# Designing a nanobody against an anti-sigma F factor antagonist

The target is the anti-sigma F factor antagonist from Natranaerobiales.

Target sequence: MDINVQKKGENLIVHLSGELDHHTSNLFREKIDRELKKGIYDNLVLDLSNLSFMDSSGIGAVLGRYKKIKSQNGQVFACGMNEQVKKLAEMSGLTKVINYYQNLSELERKL

The site is largely helical, combining hydrophobic side chains, exposed backbone and lysines. The binder is a nanobody, a single antibody domain with three variable loops (CDR1, CDR2 and CDR3) on a framework.

Starting nanobody: QVQLQESGGGLVQAGGSLRLSCAASGNISSDSYMGWYRQAPGKEREFVAAIIGGDITFYADSVKGRFTISRDNAKNTVYLQMNSLKPEDTAVYYCASGVFRYWGQGTQVTVSS

This is the structural model for those sequences.
Amino acid sequence: MDINVQKKGENLIVHLSGELDHHTSNLFREKIDRELKKGIYDNLVLDLSNLSFMDSSGIGAVLGRYKKIKSQNGQVFACGMNEQVKKLAEMSGLTKVINYYQNLSELERKL
Amino acid sequence: QVQLQESGGGLVQAGGSLRLSCAASGNISSDSYMGWYRQAPGKEREFVAAIIGGDITFYADSVKGRFTISRDNAKNTVYLQMNSLKPEDTAVYYCASGVFRYWGQGTQVTVSS
């Protein structure tokens, strides 16, 4: 799994590719938590357009970061979910707490 | 392999309370997702509440403020405290783990007016 992190104003933009699962969730947690220690962000933006798969461990990692961002009065956005990831997000309830869009261009217009 | 068993359902009058339990067997991490879902006759199964680890909780809008999910890791059990019950809460309630992977058999909740 590859994680590319980009600070853009008060937004932390995270580009994920590959799979976010039990094997890779710790890398995601560590990378994002390191960036969150550097400052306070209004929004965590997850670009999932190159993410092929997510499981319950991945959901937990995202929700843990949601809790951290919410404690700073921030929000979590996501875009580019494929059908498997979107169904997982819906069934897990993740879509109740994040703002999601078709692609990064649409998402950025809401920031 | 994980097995889930719900209990605590029953018949209750509107305004009443019930507490559902979901006992899990097998190797479930304390960080894993556990969720409650419900299905009314003729409707699709819908999300009710979820807990991640011991403290991250979230709810469907229709139950927020009335239902509380909690977890006892020592007992490997998740609870759904349901207060101020309404007839529209009538459904079979399912416990789930590992999204799309493990489901309980369900427990009936019936709320009479």
């Amino acid at each position: 799994m590859d994680i590319n992190v980009q600070k853009k104003g008060e937004n932390l933009i995270v580009h994920l590719s590959g799979e976010l699962d039990h094997h890779t969730s710790n890398l995601f947690r560590e990378k994002i938590d390191r960036e969150l220690k550097k400052g306070i962000y209004d929004n965590l933006v997850l670009d999932l357009s190159n993410l092929s798969f997510m499981d319950s461990s991945g959901i937990g990692a995202v929700l843990g970061r949601y809790k951290k961002i919410k404690s700073q009065n921030g929000q979590v956005f996501a875009c580019g979910m494929n059908e498997q990831v979107k169904k997982l997000a819906e069934m897990s309830g993740l879509t109740k707490v994040i703002n999601y869009y078709q692609n990064l261009s649409e998402l950025e217009r809401k920031l | 392999q994980v097995q889930l068993q719900e209990s605590g359902g029953g018949l209750v009058q509107a305004g009443g309370s019930l507490r559902l339990s979901c006992a899990a067997s097998g190797n479930i991490s304390s960080d894993s997702y556990m969720g409650w879902y419900r299905q009314a006759p003729g409707k699709e199964r819908e999300f009710v509440a979820a807990i991640i680890g011991g403290d991250i909780t979230f709810y469907a809008d229709s139950v927020k403020g009335r239902f509380t999910i909690s977890r006892d890791n020592a007992k490997n059990t998740v609870y759904l405290q349901m207060n101020s019950l309404k007839p529209e809460d009538t459904a079979v309630y399912y416990c789930a783990s590992g999204v799309f992977r493990y489901w309980g058999q369900g427990t009936q909740v019936t709320v009479s007016s």

Numbering is sequential along each chain, with no antibody scheme. Every structure and binding effect here is computed, not measured. Each step mutates the best design so far and is compared with it.

## Step 1: F58M

The nanobody's Phe58, in CDR2, rests against target Gly93 and Val97. With methionine, computed binding goes up sharply, and the mutation is kept. Met58 touches the same residues, so contacts alone do not explain the gain; a flexible chain may fit better than a rigid ring.

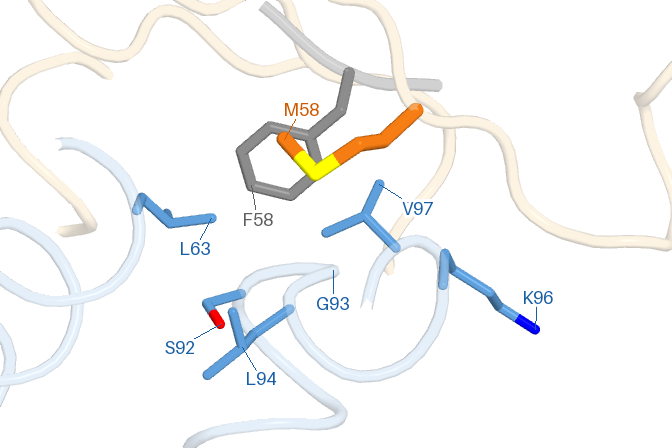
F58M near target Gly93 and Val97, with the old side chain gray, the new one orange and target residues blue. Here and below, any dashes link polar atoms that lie close in one sampled model; the description keeps to bonds found in a majority of the models.

## Step 2: D31E and G98V

In CDR1, Asp31 forms a salt bridge with target Lys67, while CDR3's Gly98 makes no lasting contact. The double mutant is expected to be a much weaker binder and is dropped. It cannot be placed reliably on the target. Glutamate's extra length or valine's bulk could be responsible.

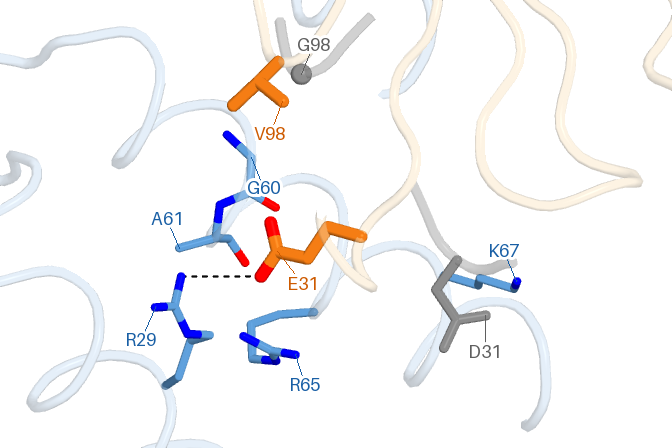
D31E and G98V, with target Gly60, Arg65 and Lys67.

## Step 3: D31Y

Tyrosine now replaces Asp31, the partner of target Lys67. Computed binding goes down, so aspartate stays. Tyr31 finds no stable contact, and although the nanobody's Val99 gains one with target Ser92, that probably cannot repay the lost charge pair.

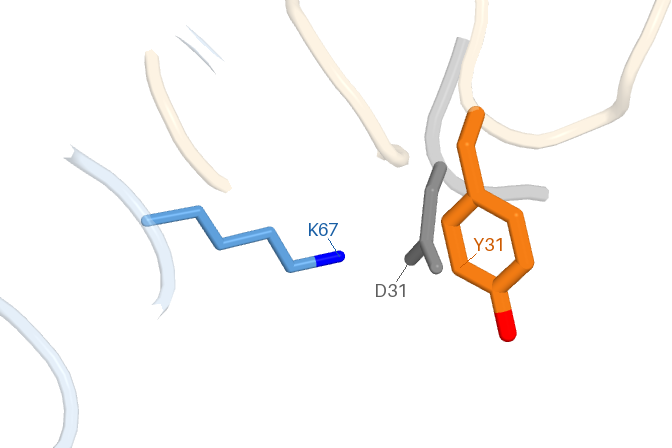
D31Y beside target Lys67.

## Step 4: I56Y

CDR2's Ile56 lies against target Tyr66, Lys67 and Lys70. Tyrosine here makes for a far weaker predicted binder, and isoleucine remains. No dependable binding arrangement emerges; perhaps the ring is too bulky beside these long side chains.

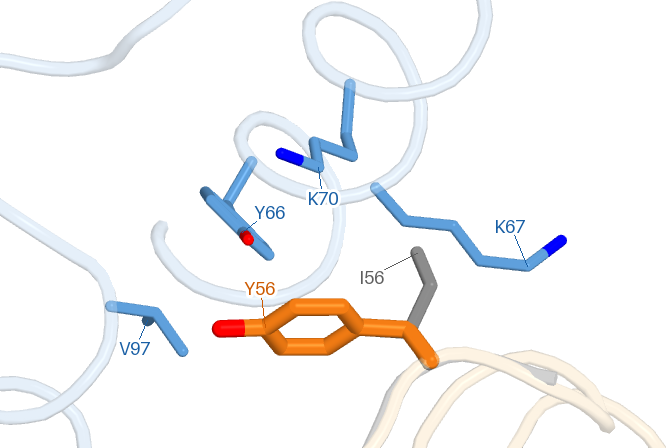
I56Y with target Tyr66, Lys67 and Lys70.

## Step 5: I52Q

Ile52, also in CDR2, touches target Leu63 and Lys67. With glutamine, computed binding is essentially unchanged, and the mutation is not adopted. Gln52 keeps only Leu63. Elsewhere, the nanobody's Tyr37 gains contact with target Met91 and its Asp55 pairs with target Lys67, while its Phe100 leaves target Ser92. These shifts may cancel out.

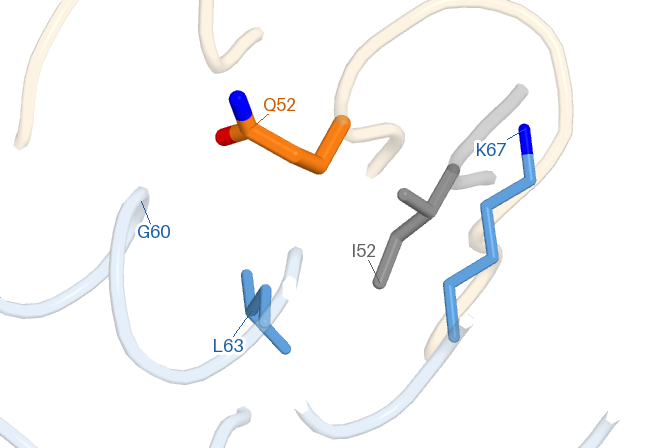
I52Q with target Gly60, Leu63 and Lys67.

## Step 6: I52V and I56M

Both isoleucines change, which together cover target Leu63, Tyr66, Lys67 and Lys70. Computed binding falls steeply, and the pair is discarded. The complex has no trustworthy model, so these conservative swaps may disturb CDR2's fit, though neither can be singled out.

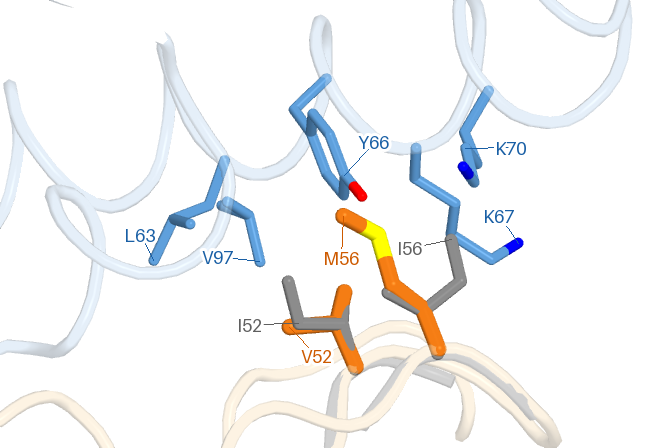
I52V and I56M near target Leu63, Tyr66 and Lys67.

## Step 7: Y33W

CDR1's Tyr33 contacts target Leu63 and Ser92 and hydrogen-bonds to the Ser92 backbone. The tryptophan variant is expected to be a weaker binder and is set aside. Trp33 retains all these interactions, leaving the loss unexplained, although its larger ring may sit less comfortably.

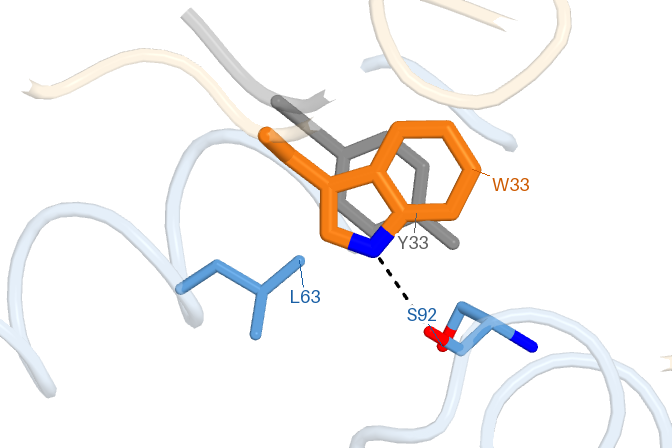
Y33W with target Leu63 and Ser92.

## Step 8: I52T and F100M

Ile52 meets target Leu63 and Lys67, and CDR3's Phe100 meets target Leu88, Met91 and Ser92. Computed binding goes up, making this the best design so far. Thr52 has no persistent contact, and Met100 keeps only Met91 and Ser92. Fewer contacts may be offset by an easier fit, but this step cannot apportion the credit.

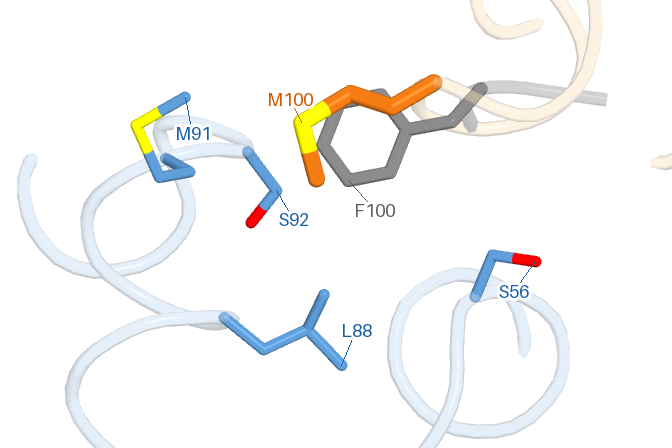
F100M near target Leu88, Met91 and Ser92.

## Step 9: Y33T

Threonine replaces Tyr33, which touches target Leu63 and bonds to the Ser92 backbone. The result is expected to be a much weaker binder, so tyrosine stays. Its placement is uncertain. Threonine has a hydroxyl but probably lacks the reach to use it here.

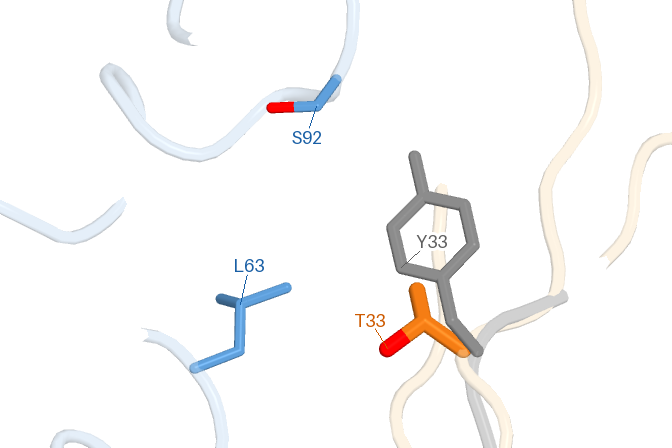
Y33T with target Leu63 and Ser92.

## Step 10: Y33D and G54D

Aspartates replace Tyr33, the partner of target Leu63 and Ser92, and CDR2's Gly54, which only grazes target Lys67. Computed binding drops heavily, and both are rejected. No convincing complex forms in the prediction. Given step 9, losing the ring could be enough, so the effect of Asp54 remains unknown.

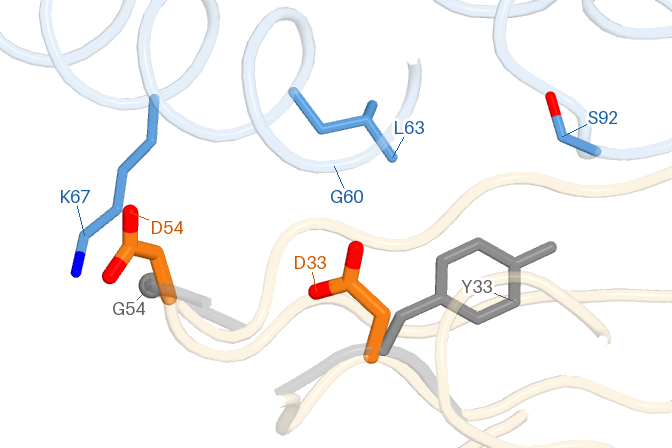
Y33D and G54D near target Leu63, Lys67 and Ser92.

## Step 11: G54K and I56M

Gly54 brushes target Lys67, and Ile56 now lies against target Tyr66 and Lys67. This pair gives a far weaker predicted binder and is not retained. Lys54 holds no contact, Met56 adds target Leu63, and the nanobody's Met100 loses target Ser92. Repulsion between the lysines is plausible, but I56M also appeared in step 6 and may contribute.

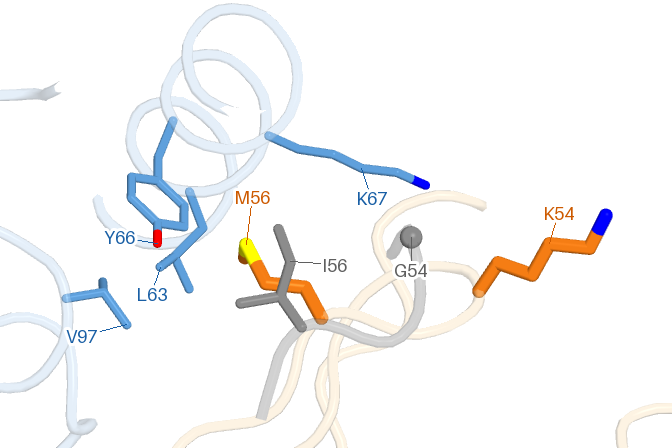
G54K and I56M with target Leu63, Tyr66 and Lys67.

## Step 12: R101N

CDR3's Arg101 makes only glancing contact with target Ser56. Asparagine leaves computed binding about level, and arginine is retained. Both Asn101 and the backbone of the nanobody's Val99 now hydrogen-bond to Ser56. Such bonds may do little more than replace bonds to water.

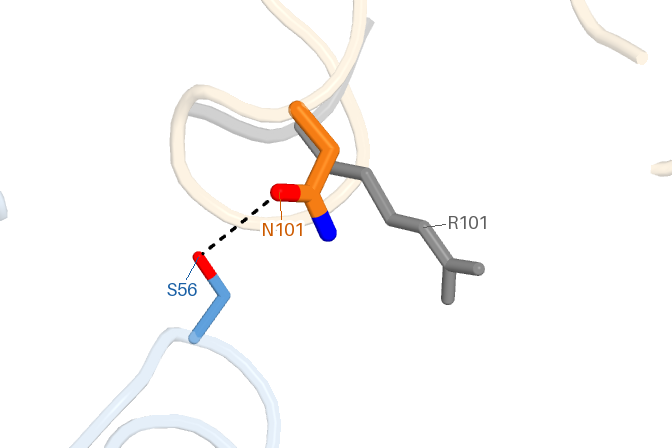
R101N beside target Ser56.

## Step 13: V99T

Val99 nestles against target Ser56 and Ile59. With threonine, computed binding goes down a long way, so valine stays. The variant has no reliable position on the target. Since the two side chains are similar in shape, the likely cost is putting a hydroxyl against nonpolar Ile59.

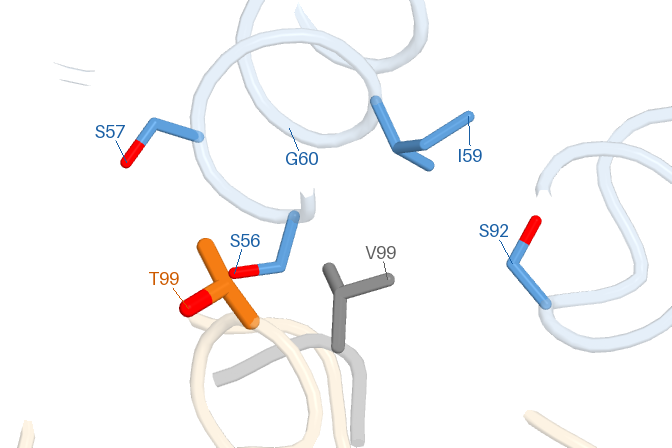
V99T with target Ser56 and Ile59.

## Step 14: G54I and G98Q

Gly54 and Gly98 lightly touch target Lys67 and Ser56, respectively. Replacing both is expected to give a much weaker binder, and the glycines remain. Ile54 contacts Lys67 and adds a backbone hydrogen bond, while Gln98 still only skims Ser56. The nanobody's Ile56 and Val99 gain target Leu63 and Leu88, respectively, but its Tyr33 loses Leu63 and its Met100 loses Ser92. Either new side chain may distort its loop.

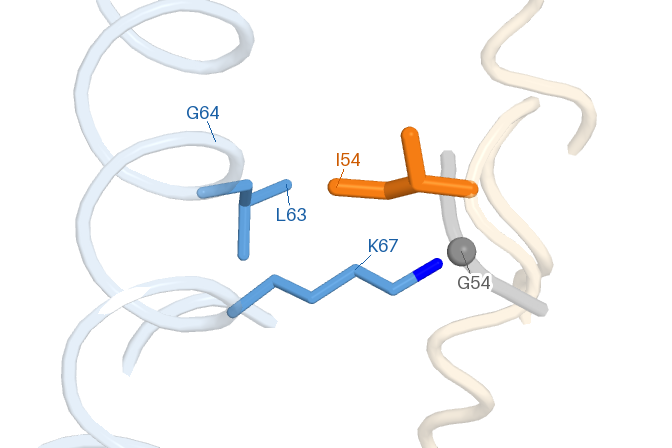
G54I near target Leu63, Gly64 and Lys67.

## Step 15: M100F

Met100, which touches target Met91 and Ser92, reverts to phenylalanine. Computed binding declines sharply, and methionine stays. The reverted design cannot be positioned with confidence. This isolates position 100: alongside Thr52, methionine is clearly favored, perhaps for its flexibility, although phenylalanine was accommodated alongside Ile52.

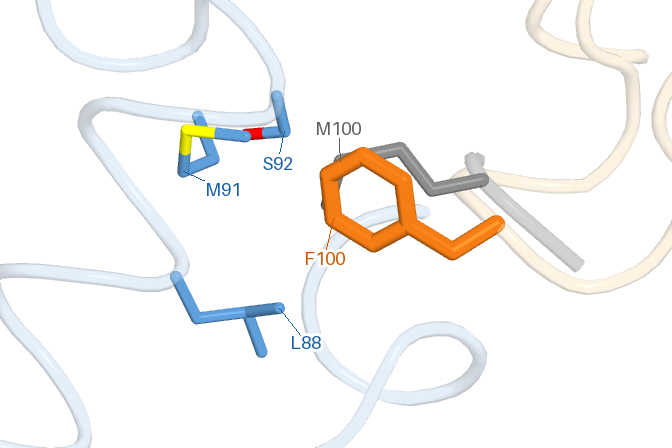
M100F with target Leu88, Met91 and Ser92.

## Step 16: T52F

The nanobody's Thr52 has no consistent partner on the target. With phenylalanine, the design is expected to be a stronger binder, and the mutation is carried forward. Phe52 lies against target Leu63 and Gly64. Glycine has no side chain, which probably lets the ring approach the helix closely.

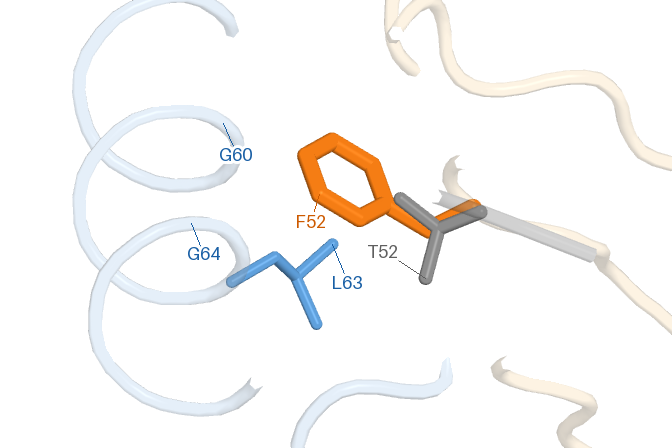
T52F with target Gly60, Leu63 and Gly64.

## The resulting design

The overall best design carries I52F, F58M and F100M. Its interface is confidently modelled, and it is expected to be a far stronger binder than the starting nanobody.

Final nanobody: QVQLQESGGGLVQAGGSLRLSCAASGNISSDSYMGWYRQAPGKEREFVAAIFGGDITMYADSVKGRFTISRDNAKNTVYLQMNSLKPEDTAVYYCASGVMRYWGQGTQVTVSS

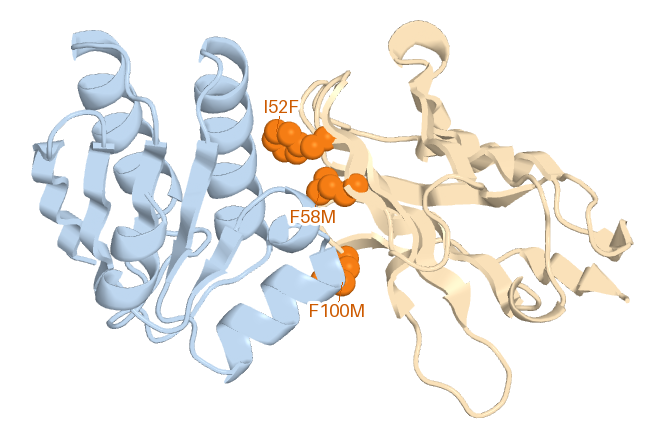
The final complex, with the target pale blue, the nanobody pale orange and side chains that differ from the start as orange spheres.

## What this target wants

The predictions favor a mostly hydrophobic, closely fitted surface. On the nanobody, that means aromatic Phe52 over target Leu63 and Gly64, flexible Met58 against target Leu63, Gly93, Lys96 and Val97, and Met100 against target Met91 and Ser92. Branched, nonpolar Ile56 suits target Tyr66 and Lys67, as Val99 suits target Ser56 and Ile59.

Tyr33 is the preferred side chain for reaching target Leu63 and the Ser92 backbone. The framework contributes too, though it was never varied: Tyr37 bonds to the target's Met91 backbone, Phe47 covers target Met91 to Gly93, and Asp61 pairs with target Lys96.

The predictions argue against tryptophan or threonine at nanobody position 33, tyrosine at 31 or 56, and a hydroxyl at 99. Glycines 54 and 98 are safest left alone, though they were changed only in pairs of mutations. Extra contacts do not by themselves raise computed binding.